Client: How does an antibody grip a site where positively charged lysines and an arginine line a helix, beside a strand offering backbone hydrogen bonds and nonpolar surface? The target is a Hoeflea cytotoxic translational repressor from a toxin-antitoxin stability system.

Target: MTWAVSFTKSARKQFSKLNPTDRSRVLKFLHERVVPHPDPRLLAKRLQGKTEELWRFRVGDLRIIVQISEGLMTIVVIEIGHRREIYR

Starting Fv: VH: EVQLVQSGAEVKKPGASVKVSCKASGYTFTVDATHWVRQAPGQGLEWIGGIDLALGQAFYRRKFQGRVTMTADTSTSTVYMELSSLRSEDTAVYYCAREYYYDDDYIDYWGQGTLVTVSS VL: DVQVTQSPSSLSASVGDRVTITCRSSQSLLDSDGKSYLSWYLHKPGKAPQLLIYEASTRASGVPDRFSGSGSGTDFTLTISSLQPEDFATYYCQQDYIILLTFGQGTKVEIK

A model of the two together, with the target as the first chain:
């Protein structure tokens, strides 16, 4: 009943460039809110206009773009950034 | 100049646990991940899991979930893998490998391997 | 999980031959940064695996020029342009596009 969370290589690099406070906020959100949630899509907004089904979590000024595979109970973090950077 | 030194060979009975260590030495560690890969006799390389120090998180292959734990002691640059409820099919050489995220280069260093033998 | 599958499982070749090994991924390994995260390793009995190629086509430090990698997305190739006696080994592709790493089943290269 728990979700596995993983990262793409580029998302992992983006994470490492965040300041320590923001890194802690991202990890806390993923570990405490997303992993135990029965359906983490309820915490997210589906992104429109994409050929892939992508979802966005919001953590303060940060946005976390993910792919969600319900069949595998797996969430892959694709992109992490501040709101202004992600809207590009 | 980066070296990964693993603990010595182990012989275990089914149902026991084994804890293998992997100590790094060398220059500059900023952000890294340590992966554990095994090769059973006559088989290919199998990724078991890894621990990512920046993410503060371990990632495990589903097949090992619940039987494996990876921990790190950053003060000694040592990572540990503990595999519990051992079976004969867990007999393998276990390798650690470190991945450093330094200036967009991948530096991949491997330990010498640790033979774990599980026999009754 | 991302699966990577190698072909062939084994091959026999002579010194000087060109050897080609393929790897196919169950999903694209092409990241938004334009790089495909597929690595190639060489593994000999009794030794640790040795990285040959990373990011599909980048040769690791100290790896001879006869080794080259190509491909993007889902289809990748390792080429040994002129096989040497020390190249007798098993070769593995490995994806690291997603942190949950996966190895191919291996290709054993035997010298005739």
């Amino acid at each position: 009943m728990t979700w596995a969370v993983s990262f793409t290589k580029s998302a992992r690099k983006q994470f490492s460039k965040l300041n320590p406070t923001d890194r802690s906020r991202v990890l806390k959100f993923l570990h405490e809110r997303v992993v135990p949630h029965p359906d983490p899509r309820l915490l997210a907004k589906r992104l429109q206009g994409k050929t892939e089904e992508l979802w966005r979590f919001r953590v303060g000024d940060l946005r976390i773009i993910v792919q969600i595979s319900e069949g595998l109970m797996t969430i892959v973090v694709i992109e992490i950034g501040h709101r202004r950077e992600i809207y590009r | 100049e980066v070296q990964l030194v693993q603990s010595g060979a182990e012989v275990k009975k089914p149902g026991a646990s084994v804890k293998v260590s992997c100590k790094a030495s060398g220059y500059t560690f900023t952000v890294d991940a340590t992966h554990w890969v095994r090769q059973a006799p006559g088989q290919g390389l199998e990724w078991i899991g890894g621990i990512d120090l920046a993410l503060g998180q371990a990632f495990y292959r589903r097949k090992f979930q619940g039987r494996v734990t990876m921990t790190a002691d950053t003060s000694t640059s040592t990572v540990y893998m503990e595999l519990s409820s051992l079976r004969s099919e867990d007999t393998a050489v276990y390798y650690c490998a470190r991945e450093y995220y330094y200036d967009d280069d991948y530096i991949d260093y491997w330990g010498q391997g640790t033979l774990v033998t599980v026999s009754s | 999980d991302v699966q990577v599958t190698q072909s062939p499982s084994s091959l026999s070749a002579s010194v000087g031959d060109r050897v080609t090994i393929t790897c196919r991924s169950s999903q694209s390994l092409l990241d938004s940064d334009g790089k495909s995260y597929l690595s190639w390793y060489l593994h000999k009995p009794g030794k640790a695996p040795q990285l040959l190629i990373y990011e599909a086509s980048t040769r690791a430090s100290g790896v001879p020029d006869r080794f080259s990698g190509s491909g993007s997305g889902t289809d990748f190739t390792l080429t040994i342009s002129s096989l040497q006696p020390e190249d007798f080994a098993t070769y593995y592709c490995q994806q690291d596009y997603i942190i949950l790493l996966t190895f191919g089943q291996g290709t054993k290269v035997e010298i005739k």

Consultant: Burying charged and polar groups strips away their water, so they need new partners. The structures and binding effects here are all computed, plausible guesses rather than measurements. Numbering is sequential along each chain; binder residues carry VH or VL, and unprefixed ones are the target's.

Client: The opening round pairs VH Y101D with VL D96W. The tyrosine rests against K9 and R12, and the old aspartate forms a salt bridge with K9.

Consultant: The pair is predicted to weaken binding. VH D101 finds no steady partner, and VL W96 touches K9 without balancing its charge. VH E99 also switches from K9 to R12, so the lysine's lost salt bridges probably matter.

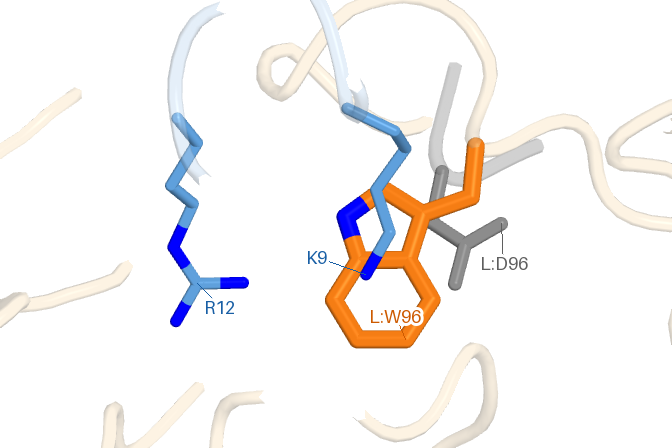
VL D96W near K9 and R12, with the old side chain gray, the new one orange and target residues blue. Here and below, any dashes link polar atoms that lie close in one sampled model; the discussion ignores those that don't recur across predictions.

Client: What about VH Y106E with VL D31E? The tyrosine grazes K9, while the aspartate hydrogen-bonds to the side chain and backbone of S10.

Consultant: Weaker binding is predicted, with no reliable pose. Glutamate keeps the charge but may be too long for those bonds.

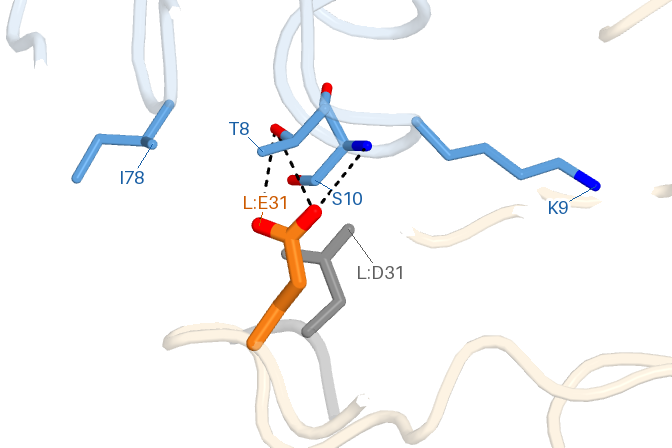
VL D31E with T8, K9, S10 and I78.

Client: And VL D31Y, at that S10 contact, with VH L55M, whose leucine lies against F7, R12 and F15?

Consultant: They are predicted to weaken binding greatly. The pose is uncertain, though tyrosine may be too bulky to replace the aspartate.

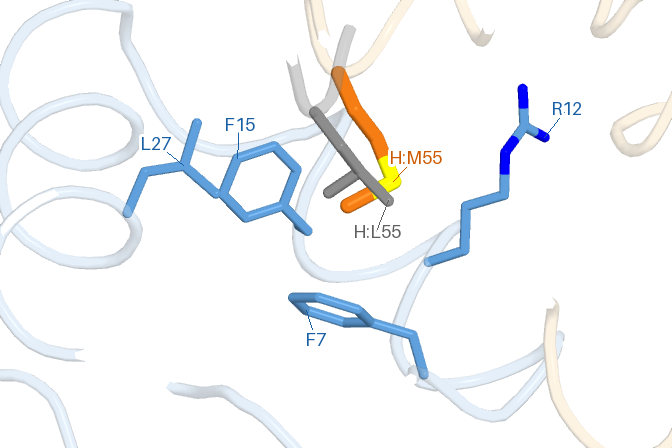
VH L55M with F7, R12, F15 and L27.

Client: VH D52I replaces a salt bridge partner of R12, and VL I98D an isoleucine touching V76. What follows?

Consultant: Predicted binding weakens, and no dependable pose emerges. Removing a countercharge and putting an acid beside valine could each be costly.

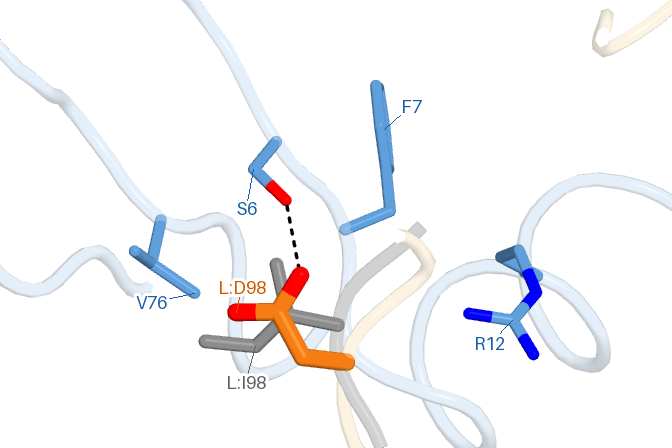
VL I98D with S6, F7, R12 and V76.

Client: How about VL D33P and VL L100I? The aspartate skims S10 and K13; the leucine sits against S6.

Consultant: Predicted binding is essentially unchanged, so neither is kept. Proline makes no steady contact, isoleucine only brushes S6, and VL D31 loses its bond to the S10 backbone. These small losses seem tolerable.

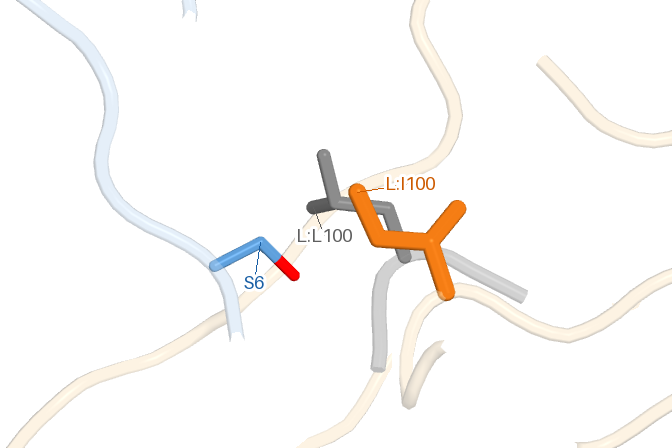
VL L100I beside S6.

Client: VH L55G removes the side chain meeting F7, R12 and F15. With it, VL Y97V replaces a tyrosine that touches T8 and pairs backbones with K9.

Consultant: Binding is expected to weaken sharply. No trustworthy pose shows why, but both changes shrink side chains that cover the target.

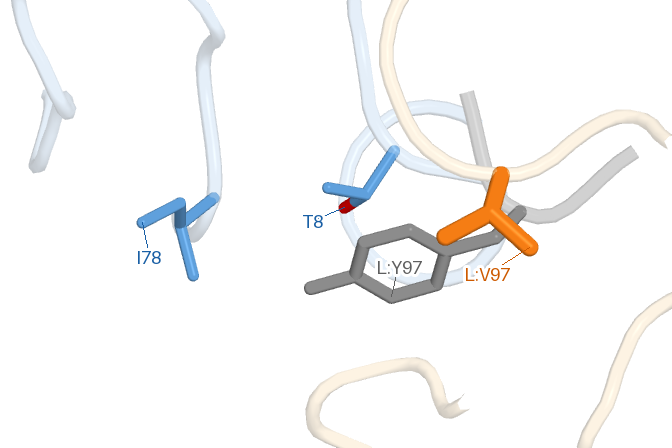
VL Y97V with T8 and I78.

Client: Suppose that leucine grows instead, as VH L55F, while VL I98N alters the V76 contact?

Consultant: This round is predicted to weaken binding. Phenylalanine meets V5 and F7, with a backbone hydrogen bond to H31, and asparagine grazes K9. VL I99 loses its backbone bond to F7, which may help outweigh new contacts with K13 and K17.

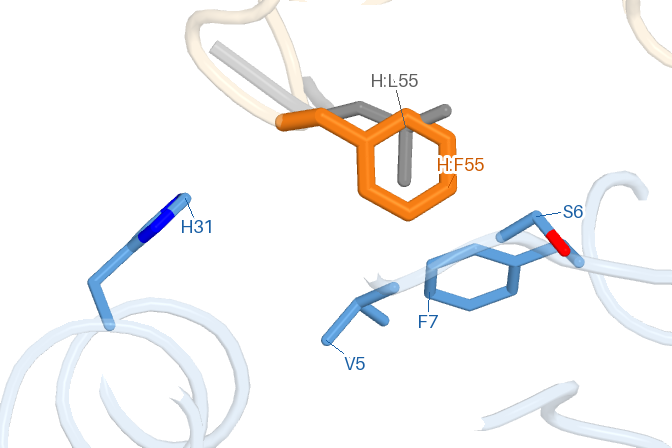
VH L55F with V5, S6, F7 and H31, the old binder overlaid on the new pose.

Client: What of VH F59I and VL Y37W? The phenylalanine touches F7; the tyrosine lies along K9 and hydrogen-bonds to K13.

Consultant: Modelled binding stays about level, and the starting Fv remains the working design. Isoleucine meets S6, and tryptophan covers K9 and K13. New backbone bonds perhaps offset the lost side-chain bonds to K13 and S10.

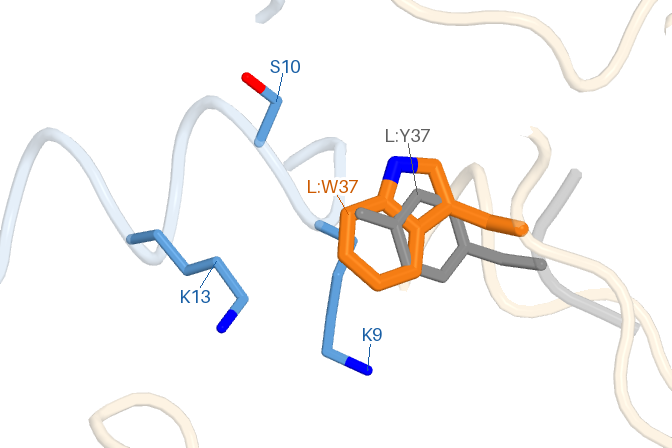
VL Y37W with K9, S10 and K13.

Client: And VH D104N with VH Y106H, where the originals barely reach K13 and K9, respectively?

Consultant: They make no clear difference to predicted binding and are dropped. Asparagine has no steady partner and histidine still grazes K9, so little seems at stake.

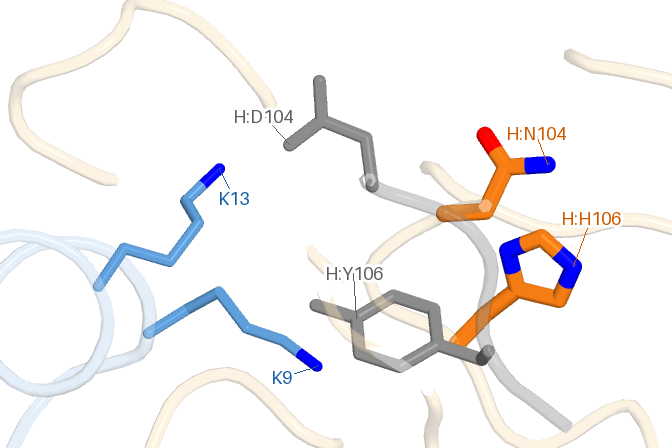
VH Y106H and VH D104N with K9 and K13.

Client: VH L55Y revisits the leucine on F7, R12 and F15, while VL D96E lengthens the acid paired with K9.

Consultant: The prediction is weaker binding. Glutamate keeps the salt bridge, whereas tyrosine lies against F15 and L27. Leucine may fit this patch best, though none of its replacements comes alone.

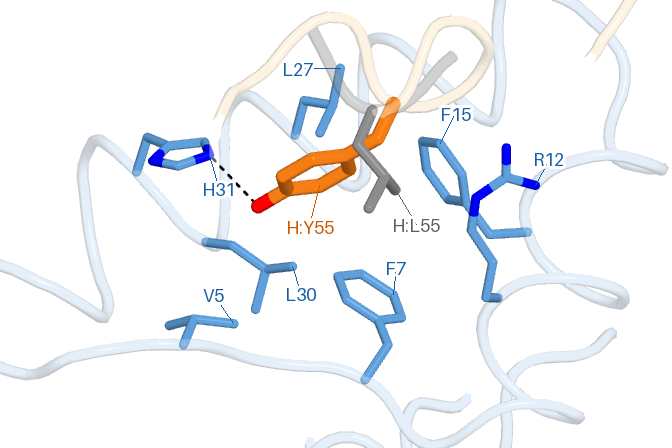
VH L55Y with its neighbors, including F7, R12, F15 and L27.

Client: What if VH D52I, at the R12 salt bridge, comes with VL I98G, at the V76 contact?

Consultant: Predicted binding weakens greatly, without a credible pose. The drop exceeds that with VH D52I and VL I98D, suggesting that glycine loosens this loop.

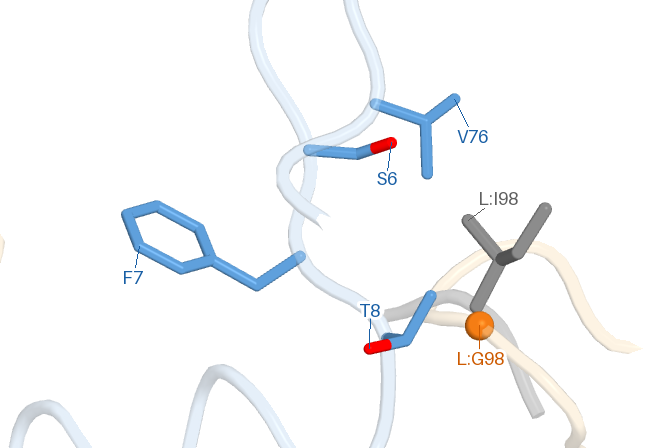
VL I98G with S6, F7, T8 and V76.

Client: Consider VL Y97R and VL L100M. The tyrosine touches T8 and bonds to the K9 backbone; the leucine meets S6.

Consultant: Together they are predicted to strengthen binding, and both enter the working design. Arginine keeps the backbone bond, methionine skims S6, and VH D103 gains a salt bridge with K17. The local contacts don't explain the gain, which may be indirect.

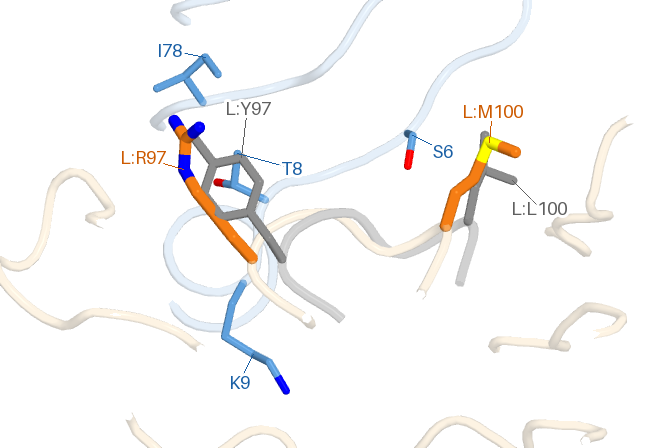
VL Y97R and VL L100M with S6, T8, K9 and I78.

Client: VH D105K reverses a charge paired with K13. Alongside it, VL I99P replaces an isoleucine that touches F7 and bonds to its backbone.

Consultant: Predicted binding strengthens, so both carry forward. Lysine has no steady contact, while proline loses the backbone bond but nestles against S6 and F7. VL S32 gains a bond to the I78 backbone, and VL Y37 settles against K13. Proline may stiffen its loop enough to repay the lost bonds.

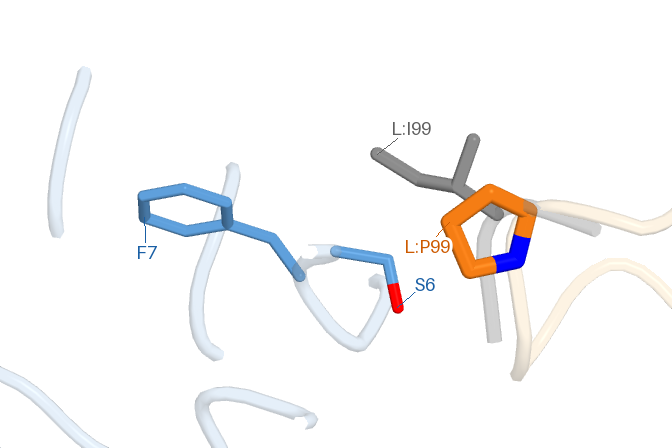
VL I99P with S6 and F7.

Client: How does this design take VH D52I, at the R12 salt bridge, with the reversal VL R97Y, at the K9 backbone bond?

Consultant: Binding is predicted to weaken. Tyrosine keeps that bond and regains T8, but isoleucine scarcely reaches R12. The missing salt bridge is a likely contributor.

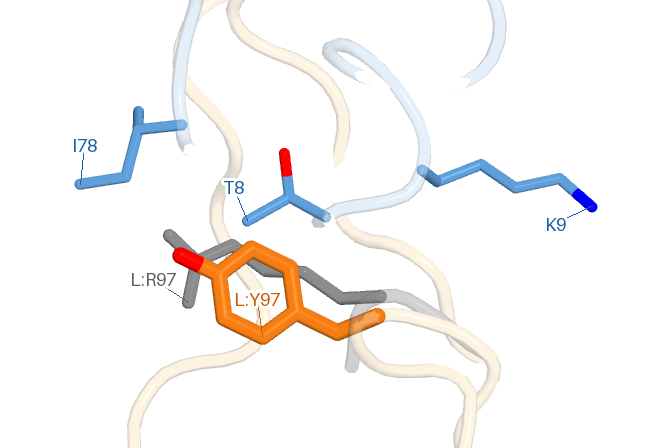
VL R97Y with T8, K9 and I78.

Client: What about VH F59T and VH I107T? Neither old residue steadily touches the target in the working design.

Consultant: Stronger binding is predicted, and both are kept. Neither threonine makes steady contact, so the cause is unclear. Elsewhere, VH Y101 moves from R12 to K13, VH D104 pairs with K17, and the VL D33 backbone bonds to S10.

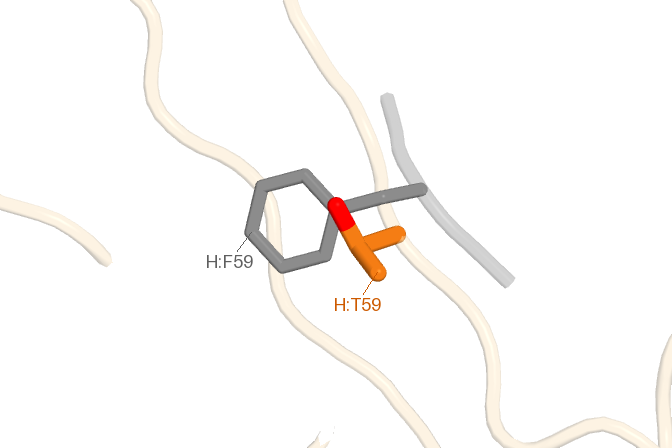
VH F59T, with no target residue near enough to draw.

Client: VH A54T replaces an alanine grazing R12, F15 and L27. VL D31S replaces an aspartate now bonded to T8 and the backbones of K9 and S10.

Consultant: These are expected to weaken binding. The pose shifts: threonine meets L27, serine only brushes S10, Q14 and E79, and VH L55 leaves R12 and F15. Serine probably cannot reproduce the aspartate's hydrogen-bond network.

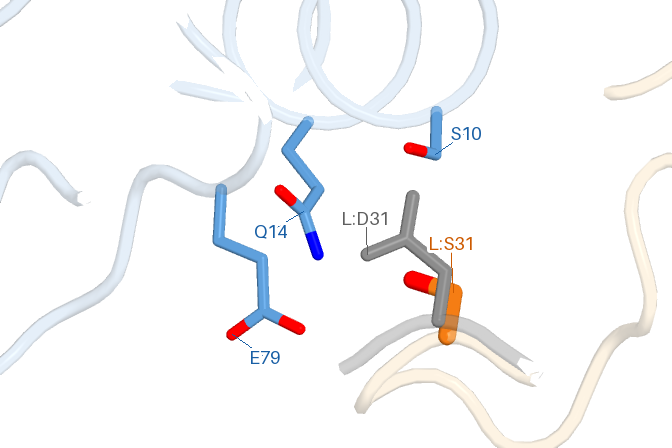
VL D31S with S10, Q14 and E79, the old binder overlaid on the new pose.

Client: And VL S32M with VL I98V? The serine bonds to S10 and the I78 backbone; the isoleucine skims T8.

Consultant: Much weaker binding is predicted. Methionine only grazes S10, I78 and E79, and valine has no steady contact. Losing the hydroxyl may unsettle the interface, since VL D31 releases the K9 backbone and VH L55 leaves R12 and F15.

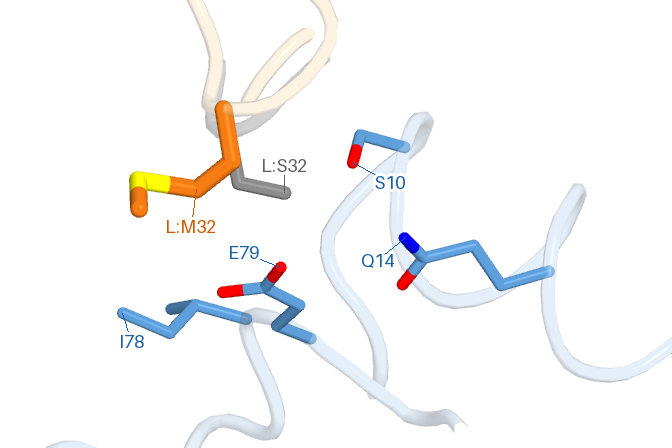
VL S32M with S10, Q14, I78 and E79.

Client: What do VH D52I and VL R97Y do in the present working design? The aspartate pairs with R12; the arginine touches T8 and bonds to the K9 backbone.

Consultant: Here they are predicted to weaken binding severely. In a shifted pose, isoleucine meets F7, tyrosine barely reaches T8, and VH L55 trades its patch for L27. VH E99 picks up R12, apparently without replacing the aspartate's anchoring role.

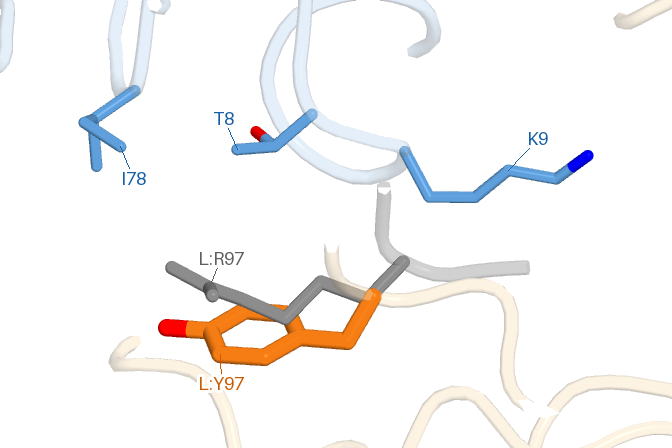
VL R97Y beside T8, K9 and I78.

Client: Which design is best overall?

Consultant: The one carrying VH F59T, VH D105K, VH I107T, VL Y97R, VL I99P and VL L100M. It is predicted to bind far more strongly than the start, with a confidently modelled interface.

Its sequence: VH: EVQLVQSGAEVKKPGASVKVSCKASGYTFTVDATHWVRQAPGQGLEWIGGIDLALGQATYRRKFQGRVTMTADTSTSTVYMELSSLRSEDTAVYYCAREYYYDDKYTDYWGQGTLVTVSS VL: DVQVTQSPSSLSASVGDRVTITCRSSQSLLDSDGKSYLSWYLHKPGKAPQLLIYEASTRASGVPDRFSGSGSGTDFTLTISSLQPEDFATYYCQQDRIPMLTFGQGTKVEIK

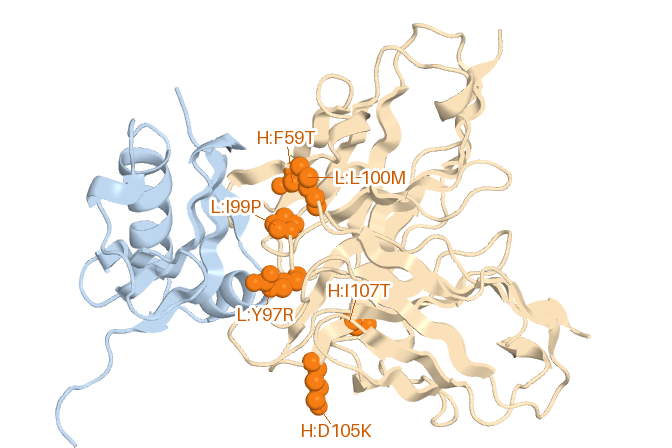
The final complex, target pale blue and binder pale orange, with side chains that differ from the start as orange spheres.

Client: So what does this target want from a binder?

Consultant: The predictions favor acids facing the basic helix: VH D52 at R12, VH E99 and VL D96 at K9, VL D33 and VL E55 at K13, and VH D104 at K17. Placement seems to matter more than net charge, since two improving pairs add positive charge.

They also favor the short hydrogen-bonding side chains of VL D31 and VL S32 around S10, VH L55 against F7, R12 and F15, and aromatic rings at VH Y101 and VL Y37 along the lysines. VL R97 bonds to the K9 backbone, while VL P99 covers S6 and F7.

Because the changes come in pairs, individual roles remain inferences. Still, the predictions argue against stripping acids from K9 or R12, resizing VL D31 or VL S32, replacing VH L55, or swapping VL I98 for glycine.